Client: The target is the putative acyl-CoA thioester hydrolase YkhA from Bacillales: MLAYIDEIAAITAMKHAKGLVVTASIDSVDFLSAAHVGDILEIESIVSSTGRSSMEVYVRVVSRNIETGEEKLTTESFVTMVAVNEEGKPVPVPAIYPETDEEKRLFETGPARREHRKQKRALPH

The starting nanobody is: QVQLVESGGGLVQSGDSLRLSCTASGRSISTYSMGWYRQAPGKRRELVADIMALGMAFYADSVKGRFTISRDNTKDTVYLQMNSLKPEDTAVYYCNALNPREDKDYWGKGTQVTVSS

Modelled complex:
Amino acid sequence: MLAYIDEIAAITAMKHAKGLVVTASIDSVDFLSAAHVGDILEIESIVSSTGRSSMEVYVRVVSRNIETGEEKLTTESFVTMVAVNEEGKPVPVPAIYPETDEEKRLFETGPARREHRKQKRALPH
Amino acid sequence: QVQLVESGGGLVQSGDSLRLSCTASGRSISTYSMGWYRQAPGKRRELVADIMALGMAFYADSVKGRFTISRDNTKDTVYLQMNSLKPEDTAVYYCNALNPREDKDYWGKGTQVTVSS
């Protein structure tokens, strides 16, 4: 699941940056007990915030029972990607322009998520 | 349709604690992102705390370490534990819910929190 999330986030980030990216971090919560063999997995991703060369990608995974139509959220993840040139140096990324209510909320809450990541990195355990 | 009802506001002294509750009715909120916002007189509405459907929580710098957001999906309820309250925390506190699948958010009517010196 994490390898799949990383791959989807990289594709999304590459499309936004129109170039190479590397994964800087993954923050993820799984509820795997909601998924059953035979369910359809729906994976949705969106660039939720940007820095100068960084992109945060929000990934959501929903399982859906084909027979009942019941949906269960199985994974939420924030993946931080950095755009790089062929020498591995960071390069600028385009801004995002949120339009939907989800995009606006993800954008507004981005600074709080960035601060959380900084504190997590500063507390070695 | 989702209806959100906040409770637990009031008048308290600086240094006191309050616990706000937001209860949803109409539909289950288990897949919703939930949040608390506040608006003081003459200021823009601002984020206080956000909790994702699976429990990741994030806070504004001004409340970090003092406030804790939590959710109980079995009761369709979100809580905000507010400790070490300051006069600057005086505001109307609003509950917000967003289901990305519907791309529609819902707001409560708000609850007043007043912190005196």

Consultant: All structures and binding outcomes here are computed, not measured.

Client: Numbering sequentially along each chain, binder Arg101 in CDR3 forms salt bridges with target Glu42, Glu44 and Glu71. Verdict on p.Arg101Gly?

Consultant: Detrimental, as predicted; the starting design remains the baseline. Glycine's backbone hydrogen-bonds to target Glu102, but the bridges vanish, and binder Pro100 and Asp103 lose interactions with Glu102. This acidic patch probably favors a positive charge.

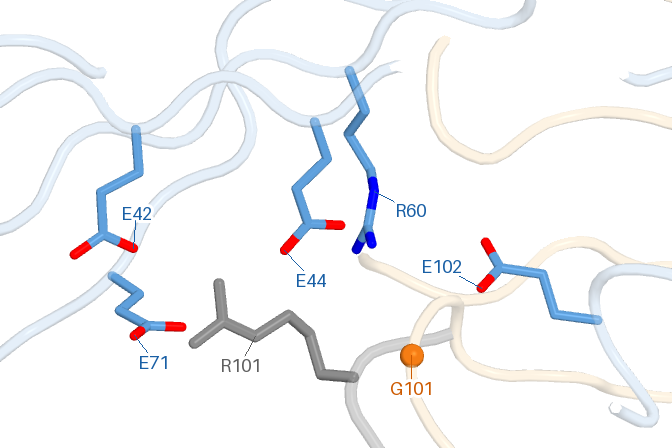
Mutation p.Arg101Gly (old side chain gray, new orange) with target Glu42, Glu44, Glu71 and Glu102 (blue). Throughout, dashed lines are the polar contacts of just the one model drawn; some don't hold up in repeat predictions, and the text doesn't count them.

Client: Binder Met56 in CDR2 lies against target Asp27, Val29, Glu76 and Phe78. Would p.Met56Arg compromise the hold?

Consultant: Yes, severely, by prediction. No reliable binding arrangement emerges. Despite the nearby acids, arginine's charge may be poorly tolerated against valine and phenylalanine.

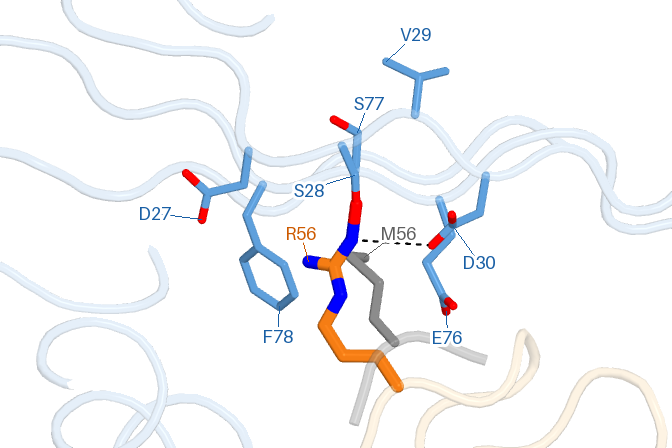
Mutation p.Met56Arg with target Asp27, Val29, Glu76 and Phe78.

Client: In CDR2, Asp50 pairs with target Arg105, and Leu54 nestles among target Val29, Phe31, Leu73, Thr75 and Glu76. CDR3's Leu98 touches target Asp101, Glu102 and Arg105. Does combining p.Asp50Gln, p.Leu54Val and p.Leu98Glu give tighter binding than the baseline?

Consultant: No, predicted binding is far weaker, and the binder cannot be placed confidently. Removing a salt bridge, shortening a hydrophobic side chain and adding an acid beside acids could each contribute.

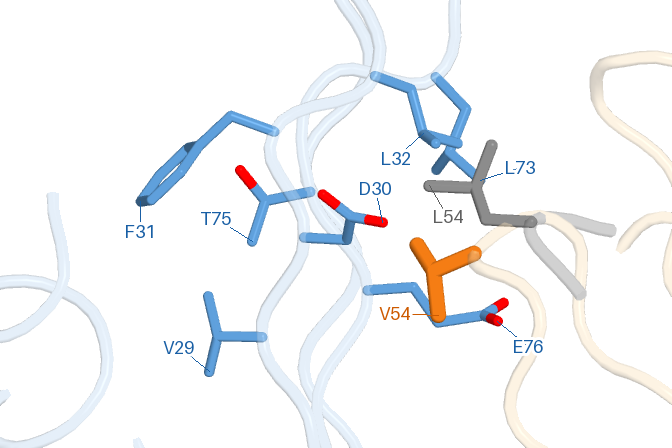
Mutation p.Leu54Val with target Val29, Phe31 and Leu73.

Client: CDR2's Phe58 rests on target Phe78, Ala112, Arg113 and His116, while CDR3's Asn99 has no lasting contact. Do p.Phe58Tyr and p.Asn99Asp make a better or worse binder?

Consultant: A better one in the predictions, so both enter the baseline. Binder Tyr58 keeps the ring's contacts and adds a hydrogen bond to target Asp27, while Met56 gains target Ser28. Asp99 makes no stable contact, so the new hydroxyl is a plausible explanation, though neither mutation is tested alone.

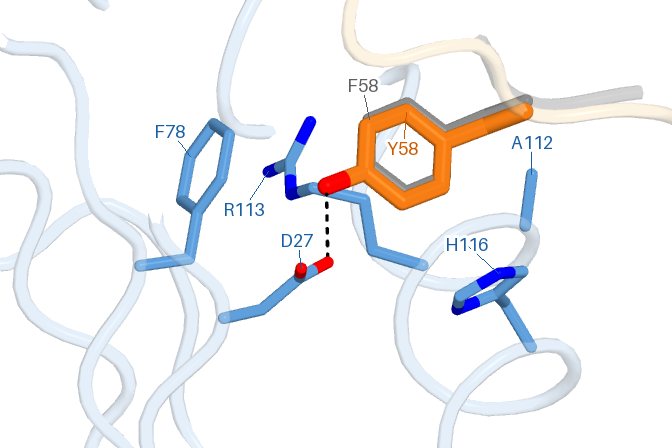
Mutation p.Phe58Tyr with target Asp27, Phe78, Arg113 and His116.

Client: Binder Leu54 occupies its hydrophobic patch, Arg101 now pairs only with target Glu71, and CDR3's Asp103 hydrogen-bonds to the target backbone at Asp101 and Glu102. Would p.Leu54Arg, p.Arg101Lys and p.Asp103Val together strengthen the grip?

Consultant: No, the modelled grip weakens greatly, leaving no trustworthy pose. Lysine preserves the charge, so I suspect arginine in a greasy site or valine's inability to form side-chain hydrogen bonds.

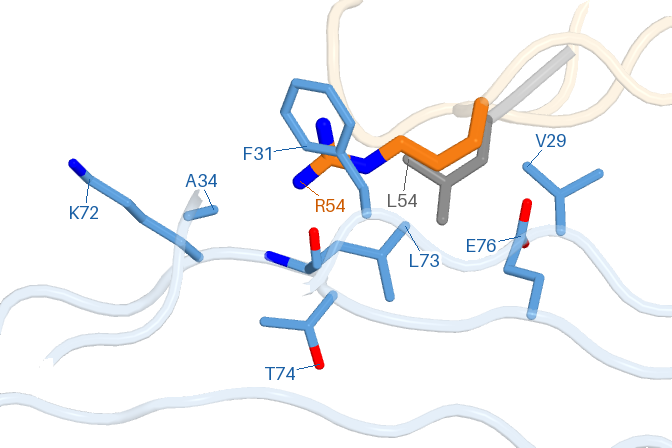
Mutation p.Leu54Arg, overlaid on the earlier pose, with target Val29, Phe31 and Leu73.

Client: Binder Asp105 in CDR3 sits against target Asp101. Is p.Asp105Ser a gain or a loss?

Consultant: A predicted gain, and it becomes the baseline. Ser105 hydrogen-bonds through its backbone to target Asp101. Relieving the repulsion between two neighboring acids probably helps.

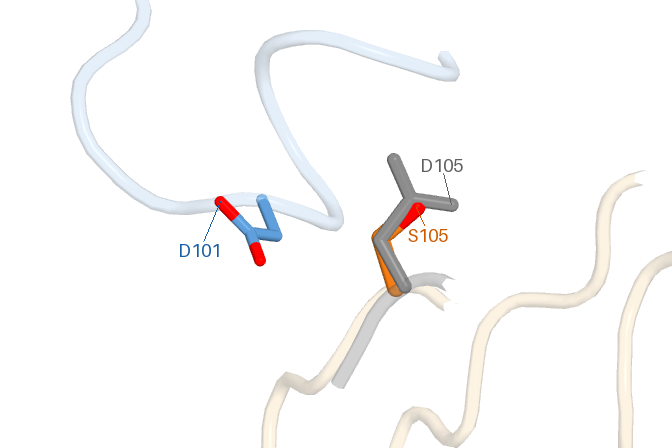
Mutation p.Asp105Ser with target Asp101.

Client: In CDR1, Thr31 has no regular partner and Ser33 grazes target Arg105. Binder Ser105 has that backbone bond. Verdict on p.Thr31Glu, p.Ser33Gln and p.Ser105Tyr together?

Consultant: Computed to be beneficial; all three carry forward. Gln33 hydrogen-bonds to target Glu102 and Arg105. Tyr105 lies against target Asp101 and Arg105 and hydrogen-bonds to Glu108. Glu31 only brushes target Leu73, and binder Met52 loses contact with target Glu76. The longer side chains at 33 and 105 seem to reach partners serine cannot, but the credit cannot be divided.

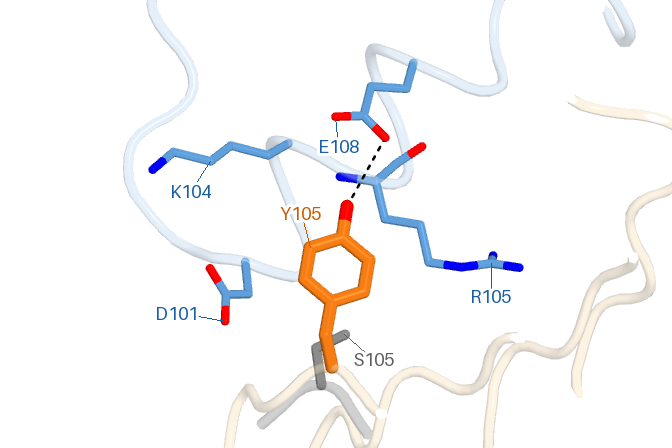
Mutation p.Ser105Tyr with target Asp101, Arg105 and Glu108.

Client: CDR2's Met52 leans on the target's Tyr58 and Phe78, and CDR3's Pro100 skims target Arg60 and Glu102. Would p.Met52Arg with p.Pro100Trp compromise the hold?

Consultant: Yes, the expected hold loosens, so the baseline stays. The binder adopts a different pose, with Arg52 forming a salt bridge to target Asp6 and Trp100 lying along target Thr23 through Ile26. The original aromatic patch may not accommodate arginine, although tryptophan could also drive the move.

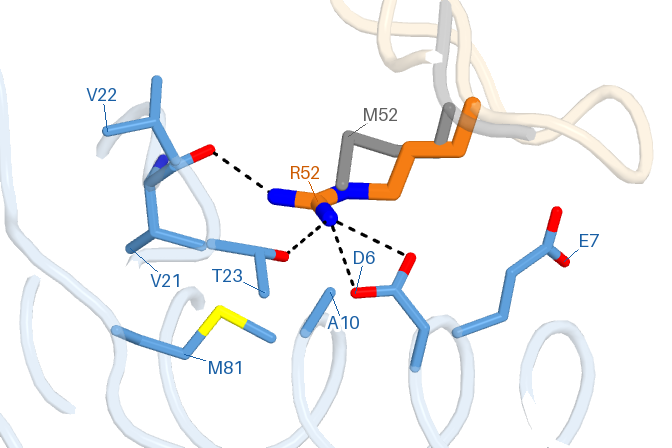
Mutation p.Met52Arg, with the old binder overlaid on the variant's pose, near target Asp6, Glu7 and Thr23.

Client: Binder Met52 has those aromatic neighbors, and CDR2's Ala57 just reaches target His116. Does the variant with p.Met52Trp and p.Ala57Pro bind more tightly than the baseline?

Consultant: No, far less tightly by prediction, with no dependable placement. Tryptophan may crowd the interface, or proline may distort the backbone.

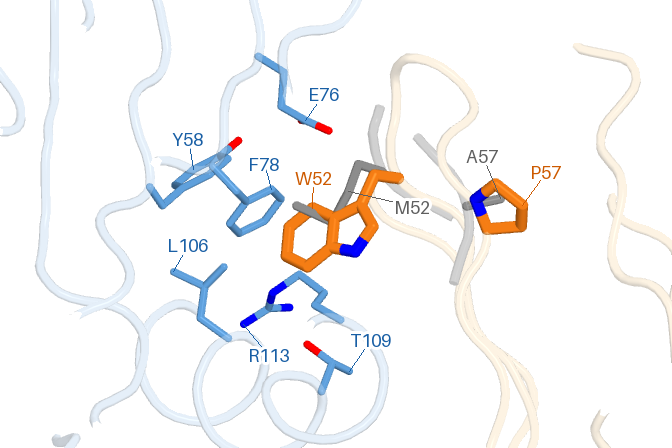
Mutations p.Met52Trp and p.Ala57Pro with target Tyr58, Phe78 and Arg113.

Client: Binder Asp103 touches target Thr100 and bonds to the backbone of Asp101 and Glu102, despite Asp101's like charge. Does p.Asp103His make a better or worse binder?

Consultant: A much worse one, as modelled. Histidine touches Thr100 and hydrogen-bonds to Glu102, but both bonds to the target backbone disappear. Binder Tyr58 also loses its bond to target Asp27, though Tyr105 gains one to target Asp101. Aspartate's fit to the backbone apparently outweighs the repulsion.

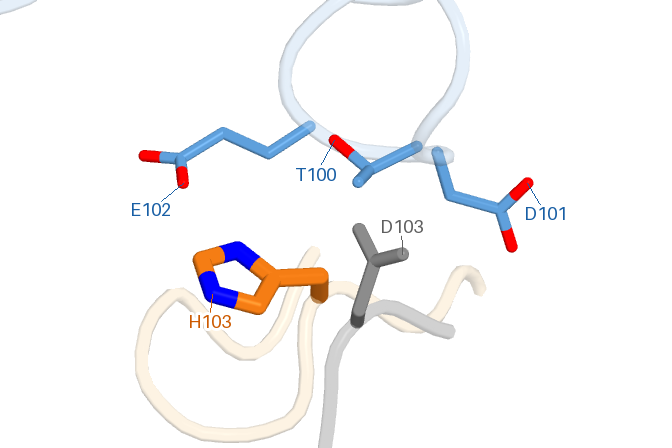
Mutation p.Asp103His with target Thr100, Asp101 and Glu102.

Client: Back to binder Met52, against target Tyr58 and Phe78. Would p.Met52Trp alone strengthen the grip?

Consultant: No, the predicted grip weakens sharply even without the proline. Tryptophan keeps both neighbors and adds target Leu106, but binder Asp50 loses its salt bridge to target Arg105. The extra bulk probably disrupts that pairing.

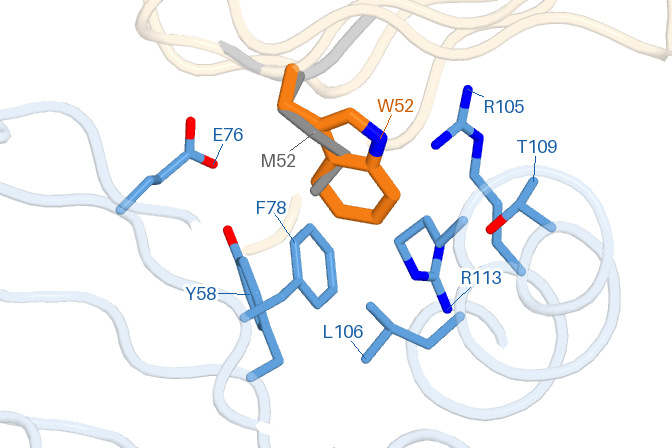
Mutation p.Met52Trp with target Tyr58, Phe78, Arg105 and Leu106.

Client: Binder Tyr58 contacts target Asp27, Phe78, Ala112, Arg113 and His116; neighboring Tyr59 grazes Ala112; and Asp103 holds the target backbone. Are p.Tyr58Asn, p.Tyr59His and p.Asp103Glu together a gain or a loss?

Consultant: A large computed loss. Asn58 retains only Arg113, His59 still grazes Ala112, and Glu103 loses the backbone bonds and sits near acidic target Glu102. Binder Asp50's salt bridge also goes. Both the missing ring and the longer acid are plausible causes.

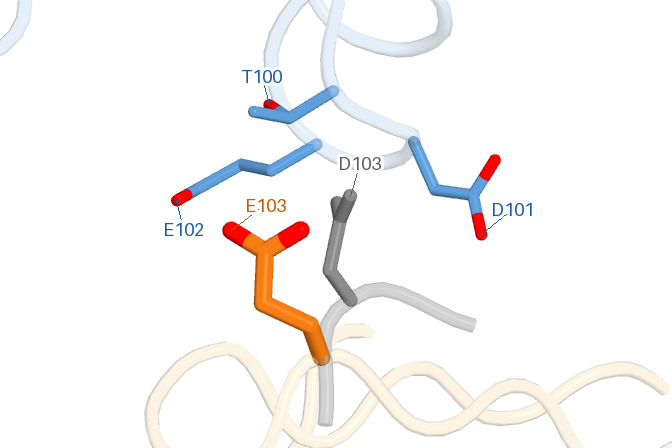
Mutation p.Asp103Glu with target Thr100, Asp101 and Glu102.

Client: Starting from those same tyrosine contacts, what is the verdict on p.Tyr58Gln with p.Tyr59Gln?

Consultant: Detrimental in the predictions. Gln58 keeps target Ala112, Arg113 and His116 but loses Phe78 and the Asp27 bond, while Gln59 stays peripheral. Glutamine seems to replace only part of the ring's surface.

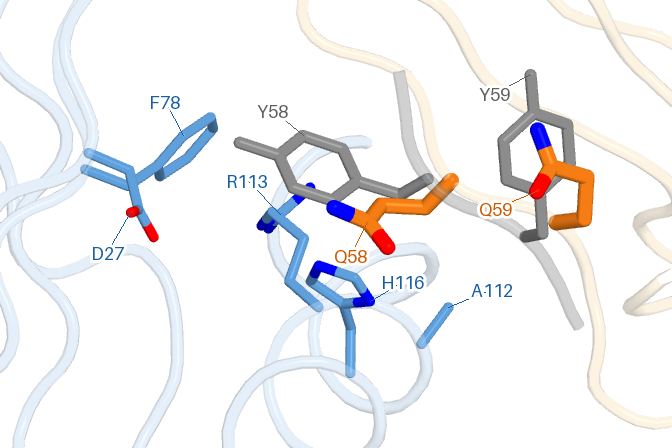
Mutations p.Tyr58Gln and p.Tyr59Gln with target Asp27, Phe78 and Ala112.

Client: Binder Leu54 fits among target Val29, Phe31, Leu73, Thr75 and Glu76. Would p.Leu54Ile compromise the hold?

Consultant: Yes, the modelled hold is far weaker. Isoleucine keeps Glu76, including the backbone bond, and reaches target Leu32, but loses the other four neighbors. A new salt bridge from binder Glu31 to target Arg60 does not compensate. Branching closer to the backbone probably spoils the fit.

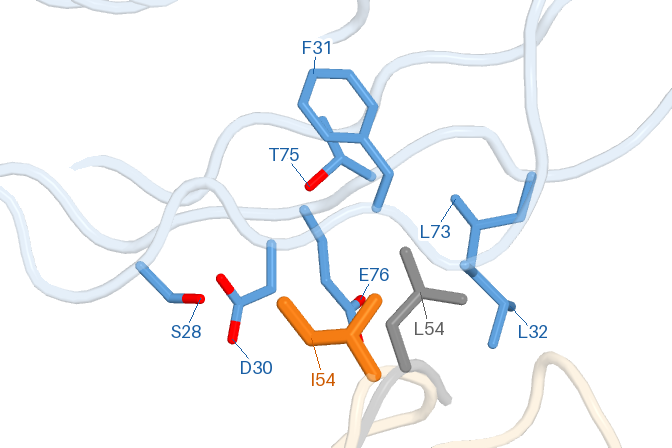
Mutation p.Leu54Ile with target Phe31, Leu32, Leu73 and Glu76.

Client: Binder Glu31 and Tyr59 lightly touch target Leu73 and Ala112 respectively, and binder Tyr58 bonds to target Asp27. Does combining p.Glu31Ala, p.Tyr58Glu and p.Tyr59Phe give tighter binding than the baseline?

Consultant: No, expected binding is much weaker, with no convincing pose. Replacing the ring with an acid near Asp27 is my main suspect, but the other mutations may contribute.

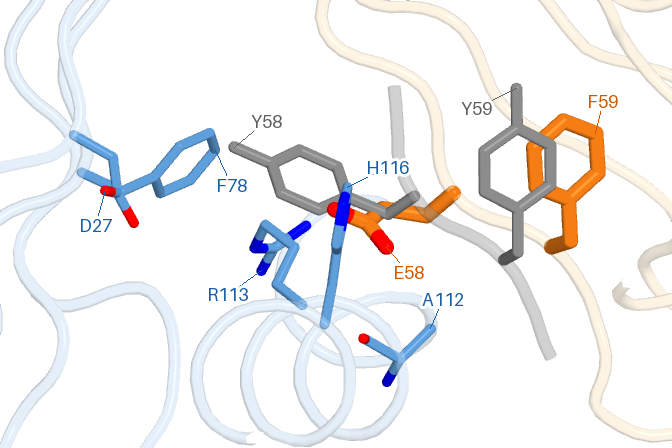
Mutations p.Tyr58Glu and p.Tyr59Phe with target Asp27, Phe78 and Ala112.

Client: Which design is best overall?

Consultant: The one carrying p.Thr31Glu, p.Ser33Gln, p.Phe58Tyr, p.Asn99Asp and p.Asp105Tyr, predicted to bind far better than the start: QVQLVESGGGLVQSGDSLRLSCTASGRSISEYQMGWYRQAPGKRRELVADIMALGMAYYADSVKGRFTISRDNTKDTVYLQMNSLKPEDTAVYYCNALDPREDKYYWGKGTQVTVSS

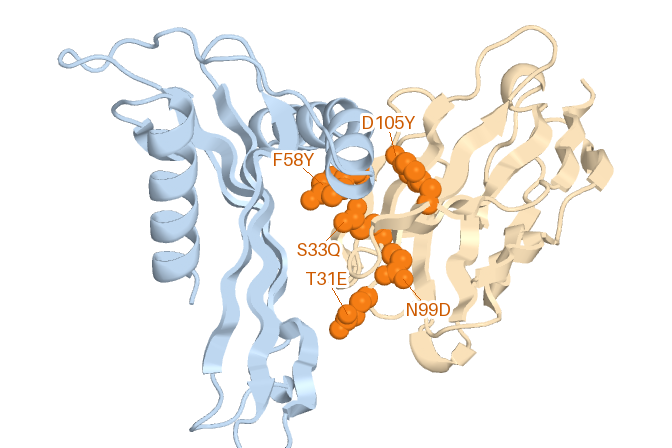
The final complex, with the target pale blue, the binder pale orange and the changed side chains as orange spheres.

Client: What does this target want from a binder?

Consultant: On the target's strands, the predictions favor well-fitted hydrophobic side chains from CDR2: flexible methionines at 52 and 56, and leucine specifically at 54. Binder position 58 suits tyrosine, whose ring spans strand and helix while its hydroxyl reaches target Asp27.

Along the helix, they favor surrounding target Arg105 with binder Asp50, Leu98, Gln33 and Tyr105, though the last two are only assessed together. They also favor a short acid at binder 103 to hold the target backbone, and a positive charge at binder 101 facing target Glu71.

They argue against arginine in the hydrophobic patches, tryptophan at 52, isoleucine at 54, losing the ring at 58, and aspartate at 105 beside target Asp101.